Nanobody mutations against a bacterial transposase family protein

The binder covers a patch of β-strands and a short connecting loop on a bacterial transposase family protein. This surface mixes arginines and glutamines with hydrophobic side chains and accessible backbone.

Target sequence: MNQSLLYHAFGVREGYDYVRTEYHHGTVEFHLAVQSRLLICPHCEGRDVIRRGKRFRRIQTVPIGLKPVFLVTEVPRCQCRQCGQVFEVAPLLPRPMSTTPNG

Starting nanobody (VHH): QVQLVESGGGLVQAGGSLRLSCAASGSISSIIDMGWYRQAPGKQRELVAAIDDDGDTYYADSVKGRFTISRDNAKNTVYLQMNSLKPGDTAVYYCNLNQEYGGKLLNYWGQGTQVTVSS

Folding the sequences together gives this model.
């Protein structure tokens, strides 16, 4: 899958890696992983965090013709080594996409 | 409100052992993580060990093989078994608890217990 197409057409922002595509009963799923550079503590803004598990979310994006398309992304659970806060990395997907310059 | 009661600190000779305990009480819903931090004078606080609700553990490199974290879910208590203690382990050890309560992830700290390792 072309990373530029995912970014420009389907709202996959930088920091997410394409893993695979799945097809289910007329739907398309793009499976994504989160890069470590997105793992930032929301309380102290530190980057010294560890992964402590994950769950997945299925987020609708732009269809392909009449086929619904979903981004299926991990949502890592992290712990900040400095402040102790456990947090999830909220998916920033799909990214806002403007079709007008004065939008 | 959550209260964390720490115990087991003290003075010990190098090479010795201590066992820290931290019991949580109060408004507890779903404890997702408990752990231990330490802070030596003039240094930043560091994560030493943590254990989640699935039993998955984390250890700082400096304590791997010497420290063991464990959890008693029935008592909402976390333990830190500290073996082969070194003078560099001297610090105040703080219990930390993360829980999900009312749909929010909340973080709590204990008051700390002193561990002093003499040579």
């Amino acid at each position: 899958m072309n990373q530029s197409l995912l970014y420009h057409a389907f709202g996959v922002r930088e920091g997410y890696d394409y893993v695979r595509t799945e097809y289910h009963h007329g739907t398309v799923e793009f499976h994504l992983a989160v890069q470590s550079r997105l793992l930032i503590c929301p309380h102290c803004e530190g980057r010294d965090v560890i992964r402590r598990g994950k769950r997945f979310r299925r987020i609708q994006t732009v269809p392909i013709g009449l086929k619904p398309v979903f981004l299926v992304t991990e949502v890592p659970r992290c712990q900040c080594r400095q402040c102790g806060q456990v947090f999830e990395v909220a998916p920033l997907l799909p990214r806002p996409m403007s079709t007008t310059p004065n939008g | 409100q959550v209260q964390l009661v720490e115990s087991g600190g003290g003075l010990v000779q190098a090479g010795g052992s201590l066992r820290l305990s931290c019991a949580a009480s109060g408004s507890i819903s779903s404890i997702i993580d408990m752990g231990w931090y330490r802070q030596a004078p003039g240094k930043q606080r560091e994560l030493v060990a943590a254990i989640d609700d699935d039993g998955d553990t984390y250890y700082a490199d400096s304590v791997k093989g010497r420290f063991t974290i464990s959890r008693d879910n029935a008592k909402n208590t976390v333990y830190l078994q500290m073996n082969s203690l070194k003078p560099g382990d001297t610090a105040v050890y703080y219990c930390n608890l993360n829980q999900e309560y009312g749909g929010k992830l909340l973080n709590y700290w204990g008051q700390g217990t002193q561990v002093t390792v003499s040579s």

All structures and binding outcomes here are computational estimates, and none has been measured. Numbering runs sequentially along each chain rather than by an antibody scheme. Residues belong to the binder unless identified as the target's.

At the start, framework Tyr37 and CDR3 Asn98 and Asn107 hydrogen-bond to the backbone of the target's Cys80–Val86 stretch. CDR1 Asp33 forms a salt bridge with target Arg52, and CDR2 Tyr58 reaches target Ile50 and Arg81. This design is the first lead.

1. Mutant: D56Q and N107L; predicted classification: affinity-enhancing. In CDR2, Gln56 keeps the backbone hydrogen bond to target Arg52. Leu107 rests against target Gly84, whereas Asn107 bonds to that residue's backbone and packs against target Gln85. Asp33 loses its hydrogen bond to target Gln79. The contacts do not clearly explain the gain. Both mutations carry forward.

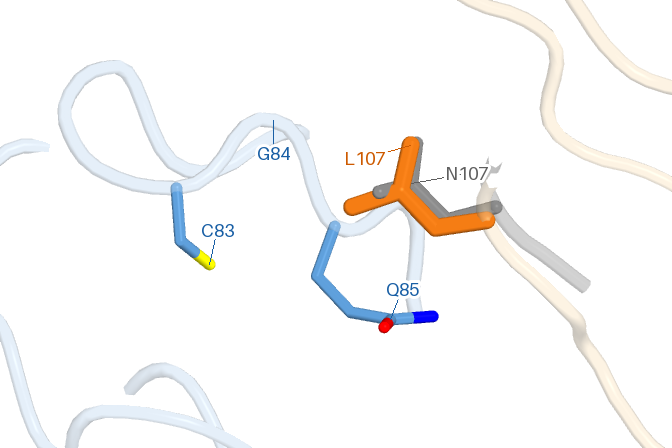
N107L beside target Cys83, Gly84 and Gln85, with the old side chain gray, the new one orange and target residues blue. Each close-up shows one of several predicted models, with close polar atoms joined by dashes; the text follows the consensus of the predictions, so the two can differ.

2. Predicted affinity after D33Q and Y58F stands far below that of the current lead. No reliable pose emerges. In the lead, Asp33 pairs with target Arg52 and Tyr58 hydrogen-bonds to target Arg81. Removing both the charge and the hydroxyl may leave these arginines poorly matched. Neither mutation is kept.

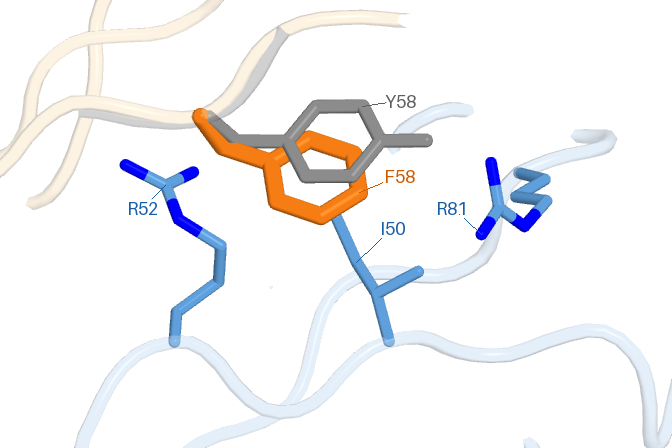
Y58F laid onto the earlier pose, with target Ile50, Arg52 and Arg81.

3. The binder with A50L, D52Y and D53G is predicted to be a much weaker hit than the current lead. It cannot be placed with confidence. In the lead's CDR2, Ala50 and Asp52 only graze the target, while Asp53 forms a salt bridge with target Arg77. Adding bulk and removing acids plausibly suits this basic patch badly. The lead stays.

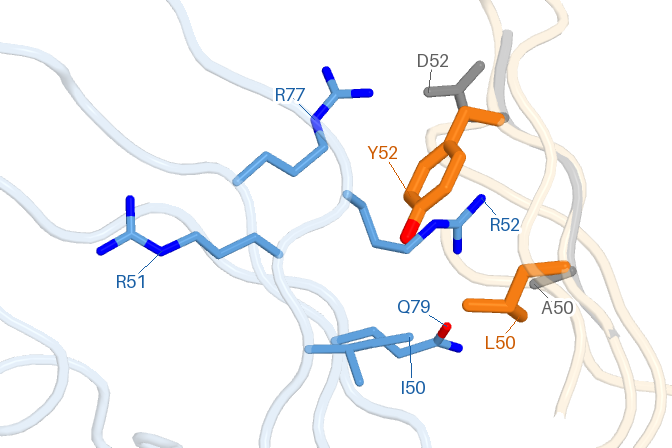
D52Y and A50L laid onto the earlier pose, near target Arg52, Arg77 and Gln79.

4. Mutant: A50G and L107E; predicted classification: strongly affinity-reducing. The binding position is uncertain. Glutamate puts a charge where Leu107 lies against target Gly84, which offers no countercharge, and glycine may loosen CDR2 near target Arg52 and Gln79. Both are dropped.

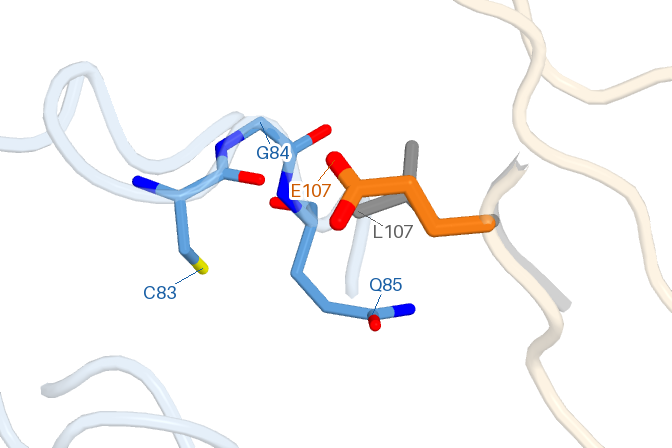
L107E laid onto the earlier pose, beside target Cys83, Gly84 and Gln85.

5. Modelled affinity after N98E, Q99A and L107N stands far below that of the current lead. No dependable complex results. In the lead, Asn98 hydrogen-bonds to the backbone of target Gly84 and Val86, Gln99 has no steady contact, and Leu107 meets target Gly84. Glutamate is longer than asparagine and lacks its amide donor, so it may disrupt the backbone pairing, though the other mutations could contribute. The lead is unchanged.

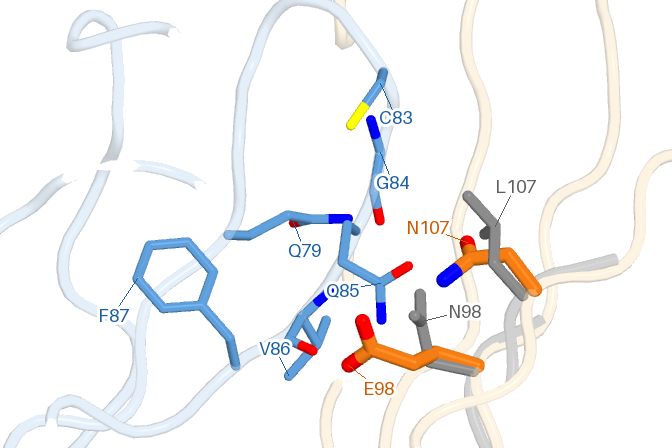
N98E and L107N laid onto the earlier pose, with target Gln79 and Cys83 through Phe87.

6. The binder with Y58D and L105F is predicted to be a stronger hit than the current lead. Asp58 still touches target Ile50, gives up tyrosine's contact with target Arg52, and turns the hydrogen bond with target Arg81 into a salt bridge. In CDR3, Leu105 only brushes the surface, whereas Phe105 lies against target Arg77, Val86, Phe87 and Glu88 and makes a backbone hydrogen bond to target Gln85. Among other shifts, Asp33 regains its bond to target Gln79 and Asp53 loses its bridge to target Arg77. Charge pairing and broader packing may both help. This becomes the current lead.

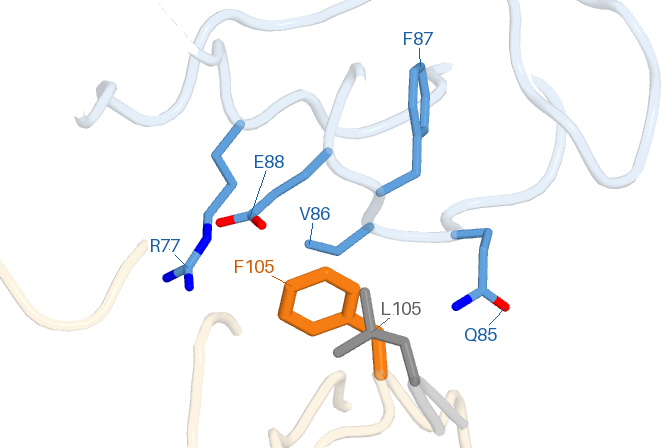
L105F with target Arg77 and Gln85 through Glu88.

7. Mutant: I51E, Q56E and L107T; predicted classification: strongly affinity-reducing. No trustworthy pose is found. In the lead, Ile51 hardly meets target Arg52 and Gln56 bonds to it through the backbone, so new acids need not gain a partner. Glu51 may instead disturb the nanobody's own packing, and threonine offers target Gly84 and Gln85 less nonpolar surface than leucine. None is kept.

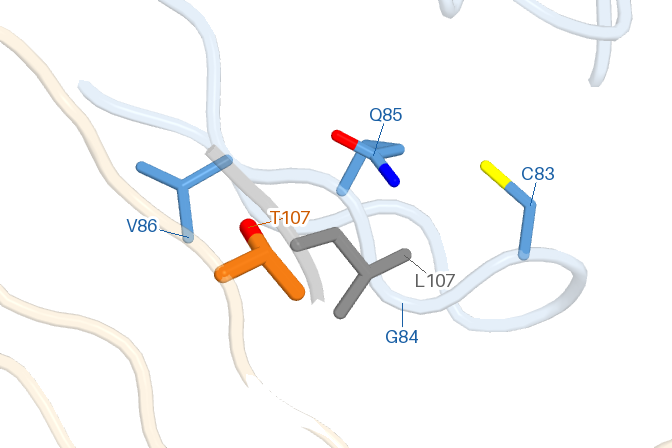
L107T beside target Cys83 through Val86.

8. Computed affinity after Q56E and L107R stands far below that of the current lead. The complex is not confidently modelled. Glu56 could in principle retain the backbone bond to target Arg52. Arg107 replaces leucine's packing against target Gly84 and Gln85 with a long, charged side chain, a plausible but unisolated cause. The lead stays.

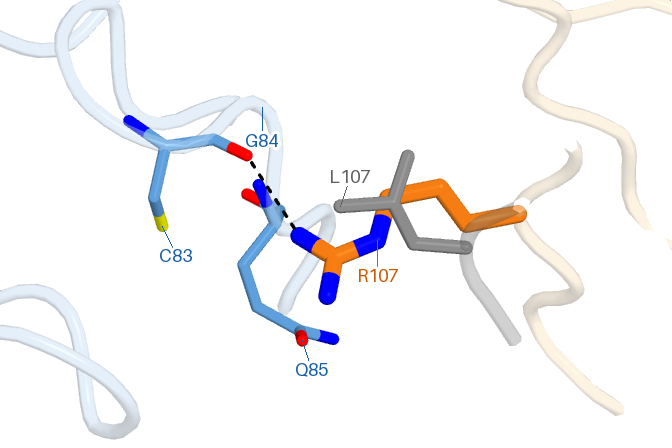
L107R beside target Cys83, Gly84 and Gln85.

9. The binder with F105R and L107F is predicted to be a weaker hit than the current lead. The pose shifts. Arg105 trades the ring's broad packing for a salt bridge with target Glu88 and a bond to the backbone of target Val86, but sits near the like charge of target Arg77. Phe107 extends leucine's contacts to target His43 and Cys83, while Tyr37 loses its bond to the backbone of target Cys80 and engages target Gln79. Repulsion and displacement may outweigh the new contacts. Both mutations are dropped.

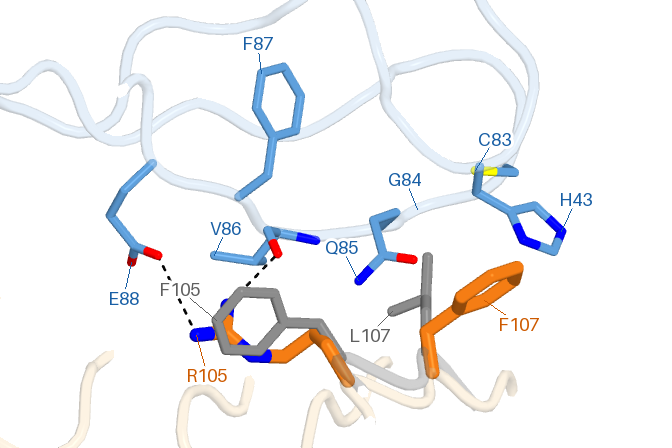
F105R and L107F with the old binder laid onto the new pose, showing target His43 and Cys83 through Glu88.

10. Mutant: N96H and F105I; predicted classification: affinity-reducing. In CDR3, Asn96 only skims target Gly84, whereas His96 hydrogen-bonds to target Gln79. Glu100 also gains a salt bridge with target Arg55. Ile105 still meets target Val86 and Glu88 but loses target Arg77, Phe87 and the backbone bond to target Gln85, which probably outweighs those gains. The lead is unchanged.

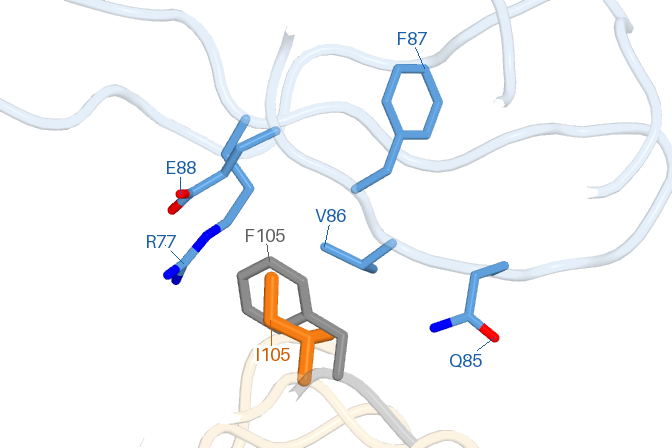
F105I with target Arg77 and Gln85 through Glu88.

11. Expected affinity after I32W, N98D and L107W stands far below that of the current lead. No clear binding position emerges. Tryptophans may crowd the places where Ile32 meets target Arg77 and Val86 and Leu107 meets target Gly84 and Gln85. Asp98 keeps asparagine's size, but its side chain cannot donate a hydrogen bond to the target backbone. None carries forward.

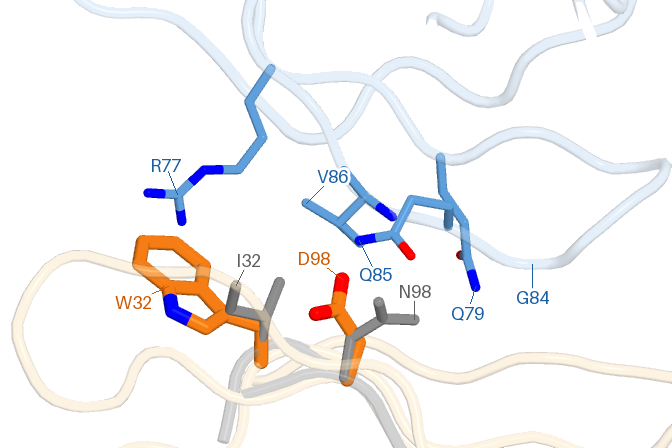
N98D and I32W laid onto the earlier pose, with target Arg77, Gln79 and Gly84 through Val86.

12. The binder with I51P, N96T and F105I is predicted to be a much weaker hit than the current lead. Pro51 gains a backbone hydrogen bond to target Arg52, but the binder's Asp52 loses its packing and salt bridge with that arginine. Thr96 makes no steady contact. Ile105 keeps the backbone bond to target Gln85 but packs only against target Val86. A distorted CDR2 and reduced CDR3 packing could both contribute. The lead stays.

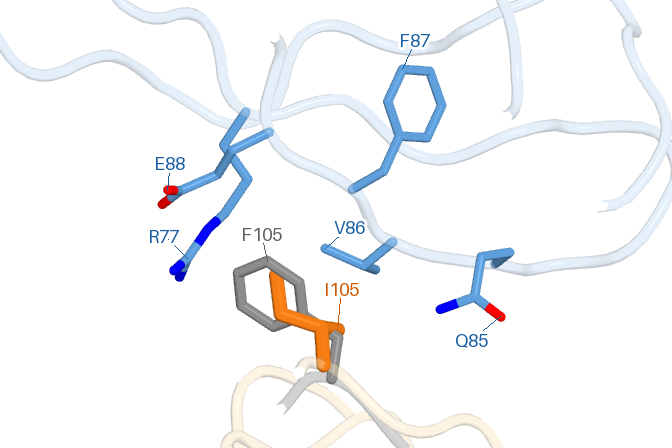
F105I beside target Arg77, Val86, Phe87 and Glu88.

13. Mutant: D58E, N98Y and L107T; predicted classification: strongly affinity-reducing. The variant has no reliable placement. Glu58 retains the charge that pairs with target Arg81 but lengthens its reach. Tyr98 puts a large ring where a small amide bonds to the target backbone, and Thr107 may thin the packing against target Gly84 and Gln85. All are dropped.

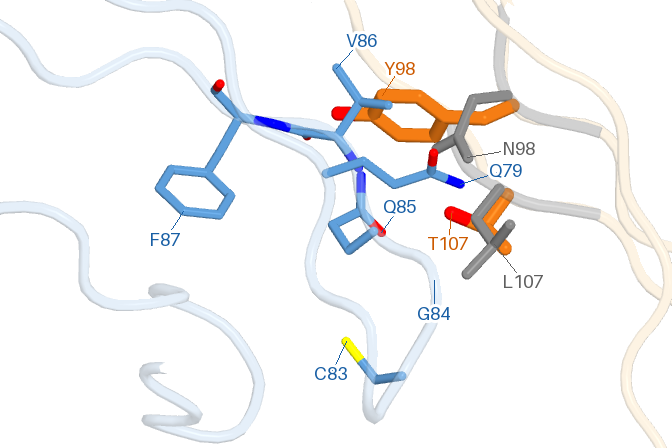
N98Y and L107T laid onto the earlier pose, with target Gln79 and Cys83 through Phe87.

14. Predicted affinity after I32F, N98Y and F105Y stands far below that of the current lead. The pose is uncertain. Ile32, Asn98 and Phe105 all lie against target Val86, so enlarging them together may overcrowd it, besides removing the amide that bonds to the target backbone. The lead is unchanged.

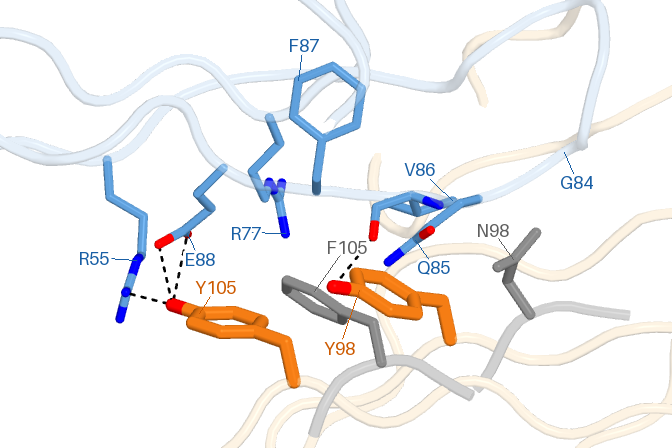
F105Y and N98Y with target Arg55, Arg77 and Gly84 through Glu88.

15. The binder with I51Y and D58G is predicted to be a much weaker hit than the current lead. No convincing complex forms in the model. Gly58 has no side chain to touch target Ile50 or pair with target Arg81. Ile51 scarcely contacts the target, so any harm from tyrosine may come through the shape of CDR2. Neither is kept.

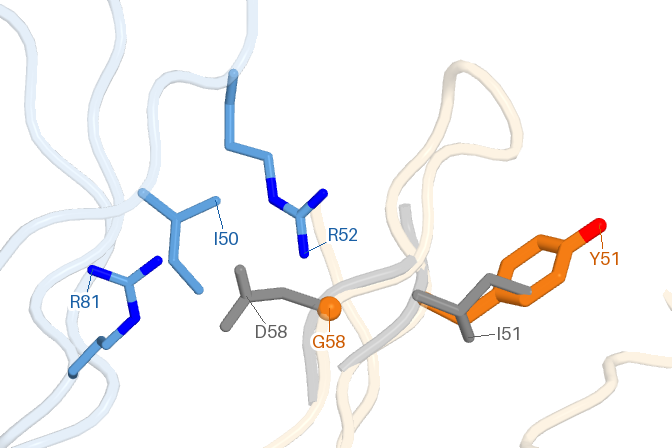
D58G and I51Y laid onto the earlier pose, with target Ile50, Arg52 and Arg81.

16. Mutant: D33T, D53E and N96H; predicted classification: affinity-enhancing. Thr33 exchanges aspartate's hydrogen bond to target Gln79 for packing against target Arg52 and Gln79, and His96 now bonds to that glutamine. Where Asp53 has no steady contact, the longer Glu53 forms a salt bridge with target Arg77, although Glu100 loses its own bridge there. No single mutation can be credited, but the presence of His96 points to F105I as the likelier liability in variant 10. This becomes the current lead.

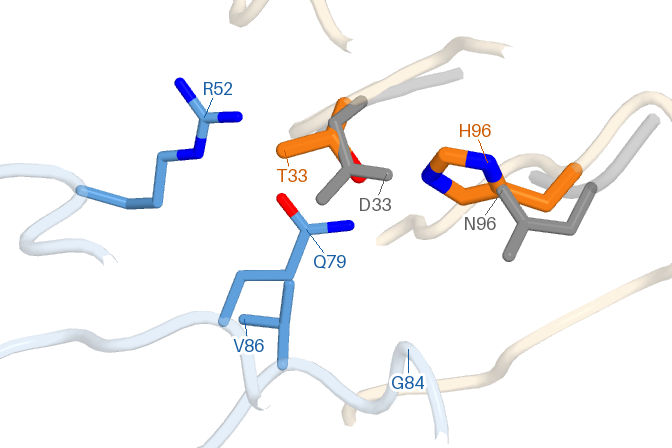
D33T and N96H with target Arg52, Gln79, Gly84 and Val86.

17. Modelled affinity after S30N, Y101R and L106E stands about level with that of the current lead. Position 30 in CDR1 and position 101 in CDR3 make no steady contact before or after, and Glu106 gives up only a glancing touch on target Gln85. These side chains appear peripheral. The lead stays.

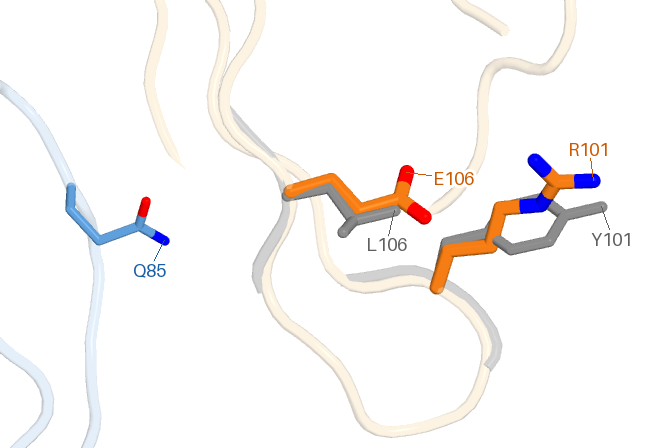
L106E and Y101R with target Gln85.

The best design is variant 16, carrying D33T, D53E, D56Q, Y58D, N96H, L105F and N107L. Its predicted binding is far better than that of the start, with moderate confidence in the modelled interface.

Final sequence: QVQLVESGGGLVQAGGSLRLSCAASGSISSIITMGWYRQAPGKQRELVAAIDEDGQTDYADSVKGRFTISRDNAKNTVYLQMNSLKPGDTAVYYCHLNQEYGGKFLLYWGQGTQVTVSS

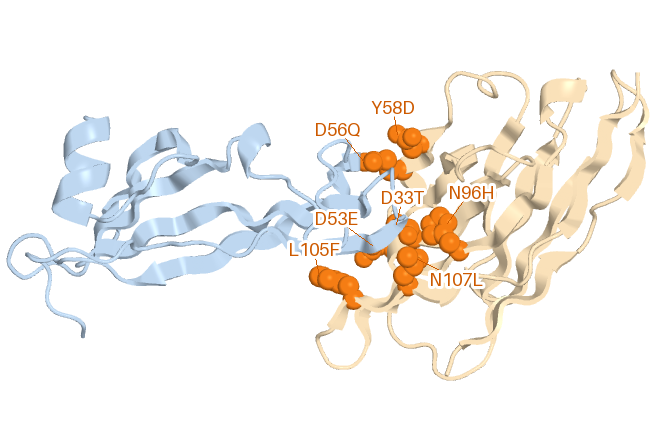
The final complex, with the target pale blue, the binder pale orange and side chains that differ from the start as orange spheres.

The predictions favor a binder that hydrogen-bonds to the backbone of the target's Cys80–Val86 stretch through Tyr37 and the small amide of Asn98. Around these they favor nonpolar packing: Ile32 against target Arg77 and Val86, phenylalanine at 105 across target Arg77 and Val86 through Glu88, and leucine at 107 against target Gly84 and Gln85. The preferred design also pairs Asp52, Glu53 and Asp58 with target Arg52, Arg77 and Arg81, respectively. Compact Thr33 and hydrogen-bonding His96 share target Gln79, while Gln56 bonds to target Arg51 and Arg52 through backbone groups.

The predictions disfavor variants that replace Asn98 or Ile51, put isoleucine or arginine at 105, put a charge at 107, enlarge Ile32 to an aromatic residue, or strip the acids at 52, 53 and 58. Every variant combines mutations, so these preferences for individual positions remain inferences.